The nanobody covered a mostly helical surface of a Borreliaceae plasmid partition protein, where leucines and aromatic residues lie among lysines and glutamates. All structures and binding changes here were computed, not measured.

Target: MRMIEGYSFYKVSEAQEILKNKFDYKITKSHLRYKLEVFECYIRIGNIMMIPEDFLKYLTLSLVLFKKNEKYKIEIKKEIKEKMPKFRELIKKG

Starting nanobody: QVQLVETGGGLVQPGGSLRLSCTASGFSISNEFMTWYRQAPGKQRELVAVILPSGRIKNYTDSVRGRFTISRDNTKNMVYLQMNSLKPEDTAVYYCNVYYTDSWGQGTQVTVSS

Predicted structure:
Amino acid sequence: MRMIEGYSFYKVSEAQEILKNKFDYKITKSHLRYKLEVFECYIRIGNIMMIPEDFLKYLTLSLVLFKKNEKYKIEIKKEIKEKMPKFRELIKKG
Amino acid sequence: QVQLVETGGGLVQPGGSLRLSCTASGFSISNEFMTWYRQAPGKQRELVAVILPSGRIKNYTDSVRGRFTISRDNTKNMVYLQMNSLKPEDTAVYYCNVYYTDSWGQGTQVTVSS
């Protein structure tokens, strides 16, 4: 976990553990990377995907709580796009 | 100390309405995803509603969609659940929670009975 100005950022392995431990949701790293690409809810720094905690929350709402709700998935992706510039700026500063 | 306190439950007839309130203390809900869950005796706790920090995006479980409305007042640090057209199957203890945490309040009992 990396923290920048009070915001938490996770690697894929850390996000996988959170999904398993908090949501009892088992997913392989490769499947998780695929979901991150579908939702575009990460920032790439070199070869590393960094996931803002808020975006992990959006992802888990779609994957675990409201699965197969295509309208809700669209709304979540829109929210991620609107908030992404803030987190890209934070990463540049840290 | 972090606390969530649910109020507004009670006994109501089918077709009636109740408004549940959740007061948070010890932290700000302004950046939190807030949820309502319910648990009937002998059943698993189930998600009822979620509201995102801005209040703009909300979702509901299918059994309450169109009857229940989740809302938030970040300045008062409160979350609400307006429950209309209540049915006997809505009878449960209702819990407010911060999404992503295991911090549960005592809940508030809602009983819908003739």

Numbering is sequential along each chain, not an antibody scheme. Initially, the binder's CDR3 lay around target K22, F23 and K57, CDR1 met target K57, Y58 and L61, and CDR2 reached across target F66, Y72 and E79. Each variant was compared with the baseline, the best design up to that point.

## Variant 1: V50->M

In this model, V50->M in CDR2 appeared to leave the nanobody worse at binding. Valine had rested against target L61 and F66. Methionine may have been too long for that space, but the complex could not be placed reliably, so its contacts are unknown.

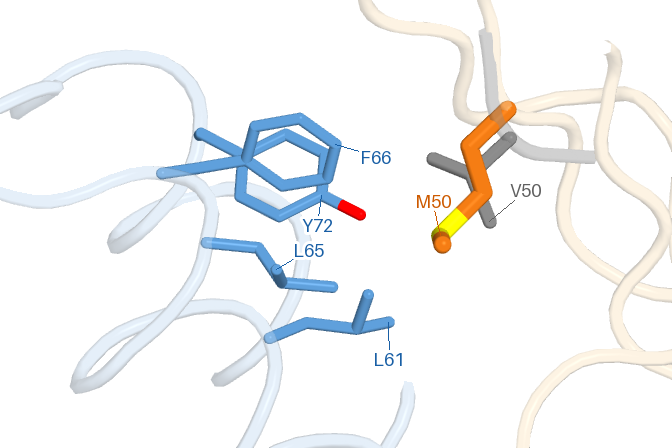
V50->M near target L61, L65, F66 and Y72, with the old side chain gray, the new one orange and target residues blue. Dashes in these pictures mark polar contacts in a single prediction; the description keeps to bonds found in a majority of the models.

## Variant 2: N59->M

With N59->M in CDR2, binding was expected to rise sharply. Asparagine had touched target F66 and Y72. Methionine kept both and reached target I76, while the backbone of binder Y60 gained a hydrogen bond to target Y72. A longer, nonpolar side chain probably suited this greasy patch, and M59 joined the baseline.

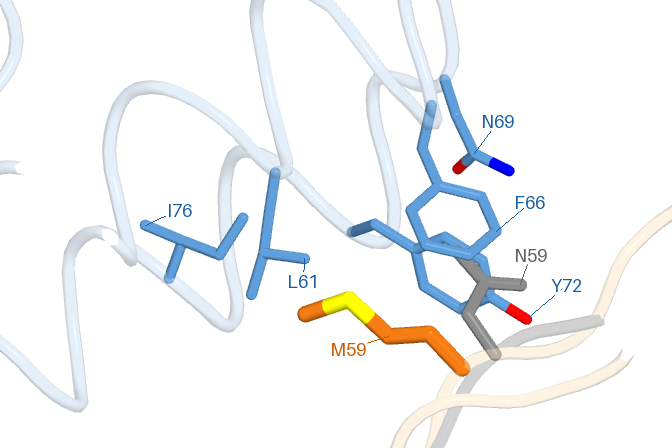
N59->M beside target F66, Y72 and I76.

## Variant 3: Y100->E

Introduced into CDR3, Y100->E produced a predicted loss in binding. Tyrosine had lain against target I18, K22, F23, E53 and K57, with its backbone hydrogen-bonded to K22. Glutamate only grazed F23 and K57, suggesting that nearby lysines could not compensate for the missing ring.

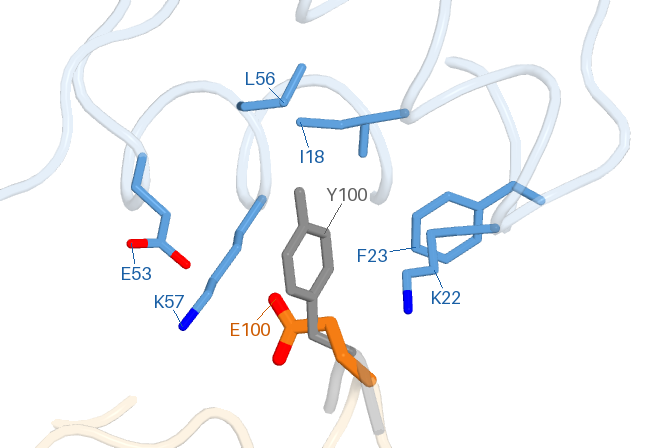
Y100->E among target I18, K22, F23 and K57.

## Variant 4: K58->I

The CDR2 substitution K58->I appeared to weaken modelled binding. Lysine had just brushed target Y72, whereas isoleucine met target L61, L65 and Y72. However, the pose shifted: binder L47, in the framework, lost target L65 and F66, and binder V50 lost target L61. The new contacts apparently did not repay those losses.

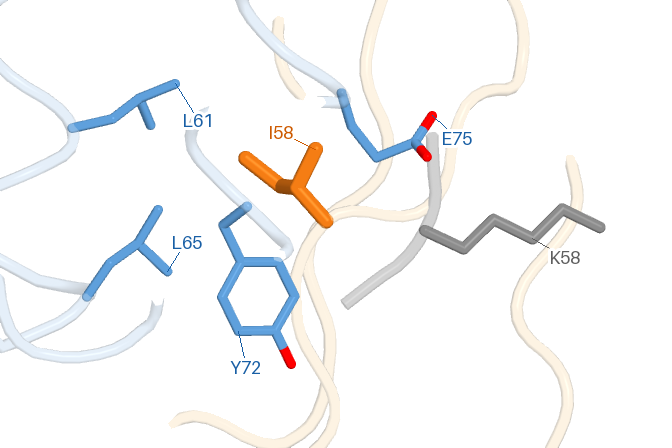
K58->I near target L61, L65 and Y72, with the old binder laid onto the new pose.

## Variant 5: Y99->K

Binding was expected to fall steeply with Y99->K in CDR3. Tyrosine had contacted target F23, K57, L61 and L65 and hydrogen-bonded to target T60. Lysine gave these up and put a positive charge near target K57, probably adding repulsion to the lost packing.

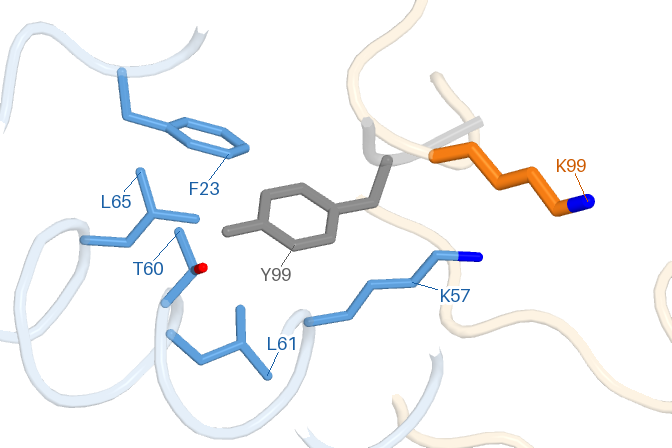
Y99->K beside target F23, K57, T60 and L61.

## Variant 6: R56->N

In CDR2, R56->N produced no net change in predicted binding. Arginine had formed salt bridges with target E79 and E82, while asparagine made no lasting contact. Such bridges often gain little over leaving the charges in water, which may explain the tie. The baseline kept R56.

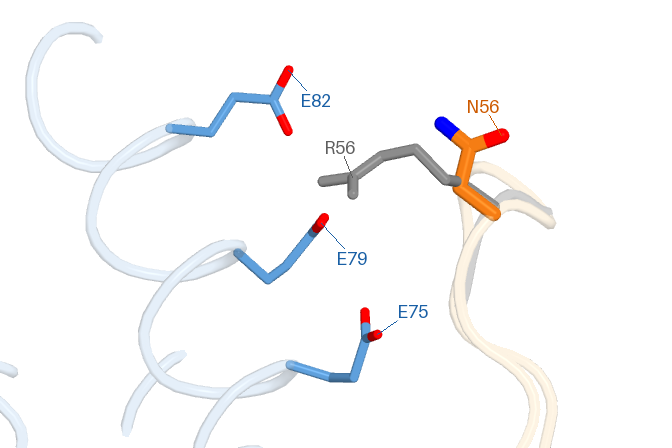
R56->N near target E75, E79 and E82.

## Variant 7: Y100->W

In the model, Y100->W left the nanobody better at binding. Tryptophan retained tyrosine's contacts, reached target L56 and added a hydrogen bond to target T60. The larger ring plausibly filled the site more completely. W100 was carried forward alongside M59.

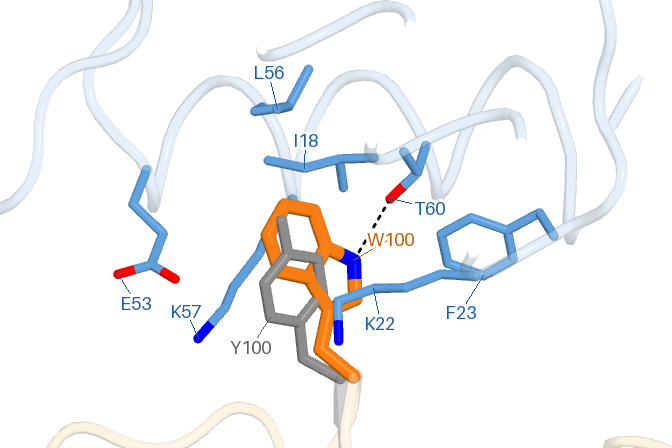
Y100->W among target F23, L56, K57 and T60.

## Variant 8: L52->S

With L52->S in CDR2, binding was expected to stay level. Serine kept little of leucine's contact with target Y58, but binder I57 picked up that residue, and binder F33 and M59 gained target D54 and L61, respectively. These adjustments may have offset the loss. Leucine stayed.

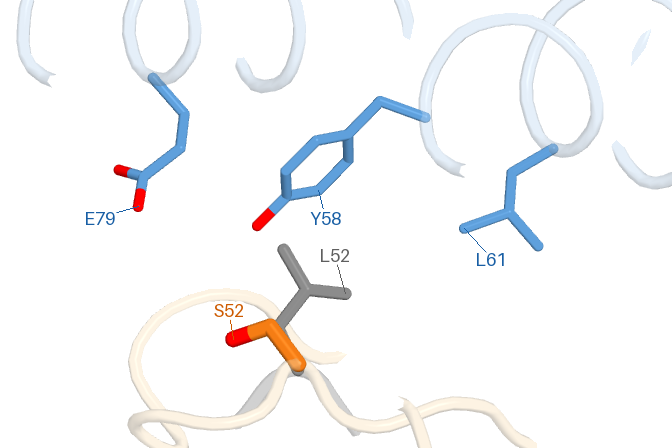
L52->S near target Y58, L61 and E79.

## Variant 9: R56->G

Introduced into the baseline, R56->G made essentially no difference to computed binding and was not kept. The salt bridges to target E79 and E82 vanished again, while binder L52 gained contact with E79. Even removing the side chain was tolerated, suggesting that arginine contributed little overall.

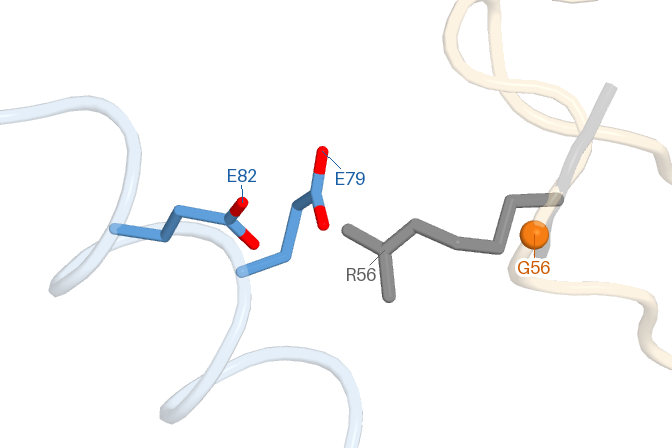
R56->G beside target E79 and E82.

## Variant 10: V50->R

V50->R appeared to make modelled binding far worse. Arginine kept valine's contact with target L61 but lost target F66. Binder L47 also came off target L65 and F66, and binder M59 off target I76. A long, charged side chain probably disrupted this close hydrophobic fit.

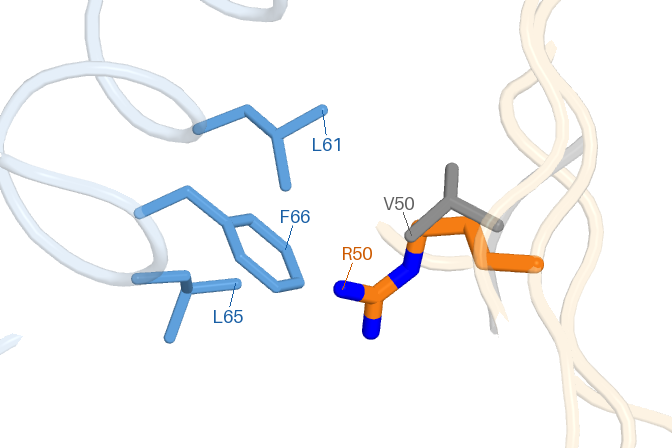
V50->R beside target L61, L65 and F66.

## Variant 11: L52->Y

With L52->Y, binding was expected to drop far below the baseline. Tyrosine retained leucine's contact with target Y58 and added target L61 and E79, while binder W100 traded its hydrogen bond to target T60 for simple packing. Crowding is possible, but the contacts do not explain so large a loss.

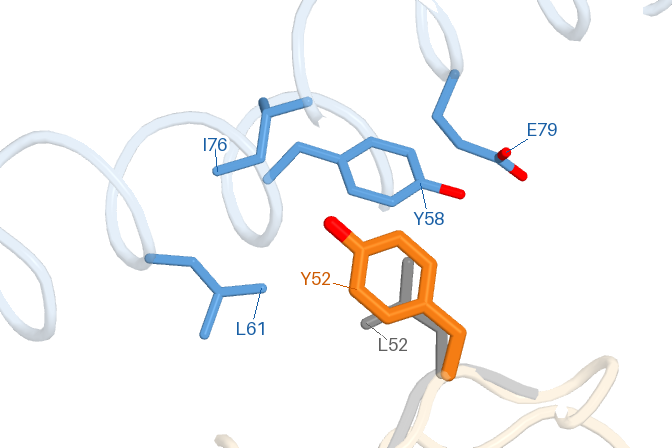
L52->Y near target Y58, L61 and E79.

## Variant 12: Y99->E

Y99->E produced a large predicted loss in binding. In place of tyrosine's broad packing, glutamate only skimmed target F23 and L65, and both binder positions 99 and 100 lost their hydrogen bonds to target T60. New salt bridges elsewhere, to target K57 and K22, did not rescue it. Since both charges fared badly here, losing the ring was the likely common cause.

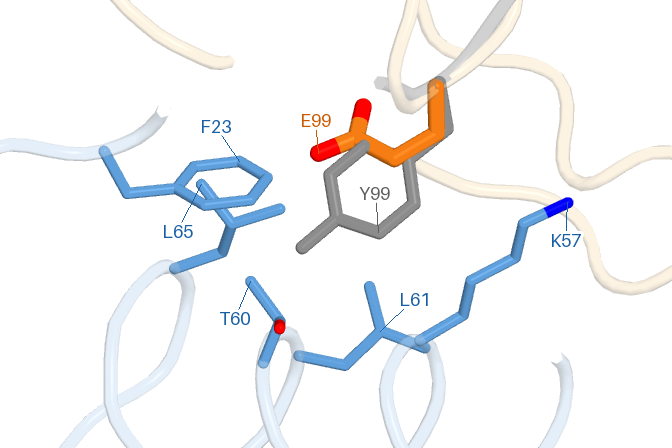
Y99->E among target F23, K57, T60 and L65.

## Variant 13: W100->R

In this model, W100->R left the nanobody much worse at binding. Arginine formed a salt bridge with target E53 but surrendered tryptophan's hydrogen bonds and its packing, including that on target I18, F23 and L56. As with glutamate here, charge seemed a poor replacement for an aromatic surface.

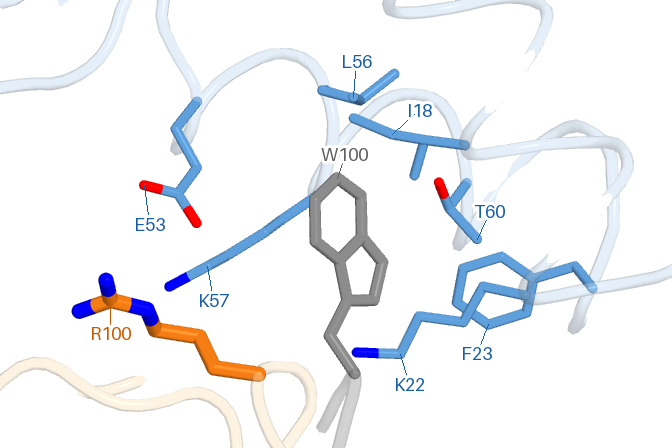
W100->R among target I18, F23, E53 and L56.

## Variant 14: M59->K

Binding was expected to decrease greatly with M59->K. Lysine still met target F66 and Y72 but lost target I76, and binder Y60 and R65 lost their hydrogen bonds to target Y72. Lysine is also long and flexible, so methionine's advantage probably depended on being nonpolar.

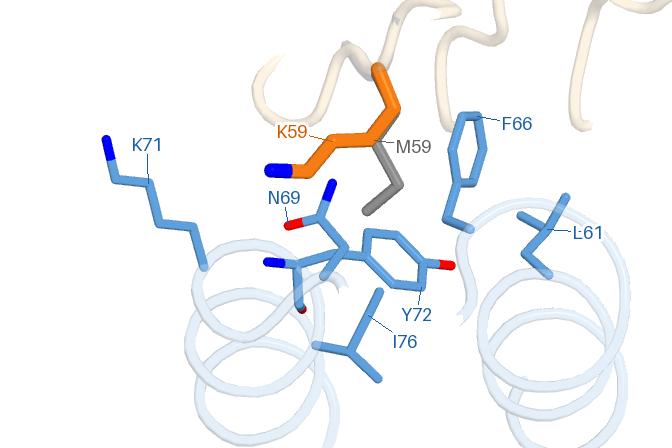
M59->K beside target F66, Y72 and I76.

## Variant 15: W100->F

W100->F produced no net change in predicted binding. Phenylalanine preserved most of the packing and the backbone hydrogen bond to target K22, and it touched target T60 without hydrogen bonding. This suggests that the ring's fit mattered more than the bond to T60. The baseline retained W100.

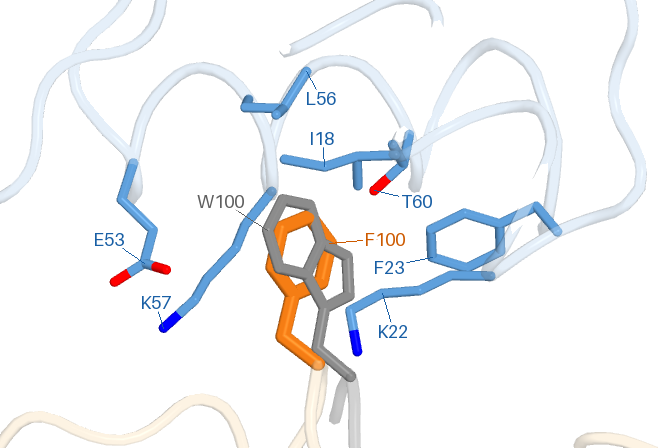
W100->F among target K22, F23, L56 and T60.

## Variant 16: F33->I

The CDR1 substitution F33->I appeared to improve modelled binding and was kept. Isoleucine held target K57 and Y58 but released target L61, which binder M59 now reached. Binder L52 gained target E79 as binder R56 lost its bridge there. The smaller side chain may have let its neighbours settle better, though the contacts leave the cause uncertain.

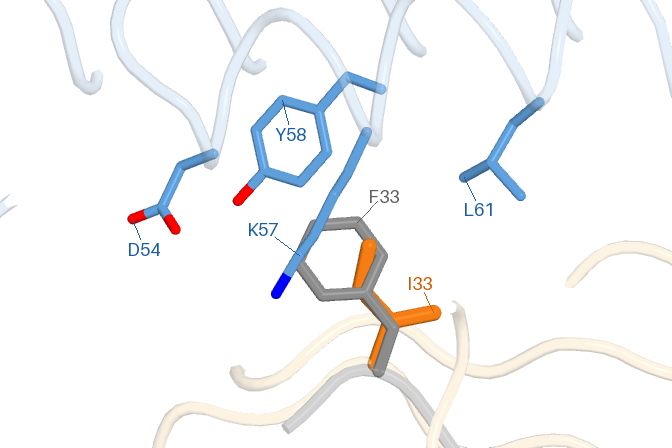
F33->I near target D54, K57, Y58 and L61.

## The resulting design

The best design overall was F33->I/N59->M/Y100->W, predicted to bind far better than the start, with a confidently modelled interface.

Final sequence: QVQLVETGGGLVQPGGSLRLSCTASGFSISNEIMTWYRQAPGKQRELVAVILPSGRIKMYTDSVRGRFTISRDNTKNMVYLQMNSLKPEDTAVYYCNVYWTDSWGQGTQVTVSS

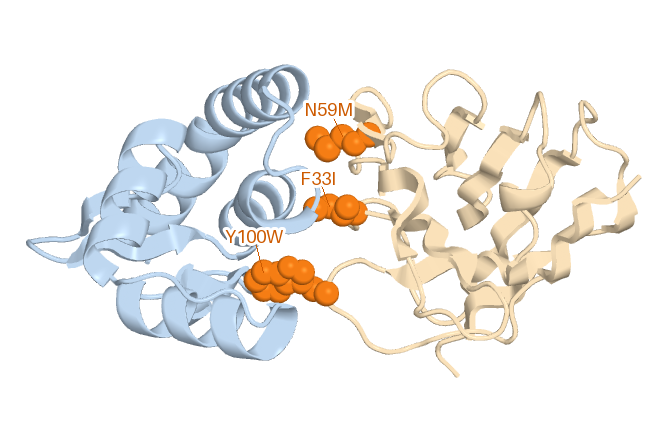
The final complex, with the target pale blue, the binder pale orange and side chains that differ from the start as orange spheres.

For this target, the predictions favored aromatic residues in CDR3: tyrosine at binder position 99, against target F23, T60 and L61, and tryptophan or phenylalanine at 100, against target I18, F23 and L56. In CDR2, they favored compact valine at 50 and nonpolar methionine at 59, covering target L61, F66, Y72 and I76 with framework L47 alongside. Isoleucine was preferred to phenylalanine at binder position 33.

Binder position 56 tolerated losing its salt bridges, and 52 accepted serine but not tyrosine. The predictions argued against charged residues at 59, 99 and 100, long side chains at 50, and substitutions such as K58->I that added contacts while pulling L47 off the hydrophobic patch.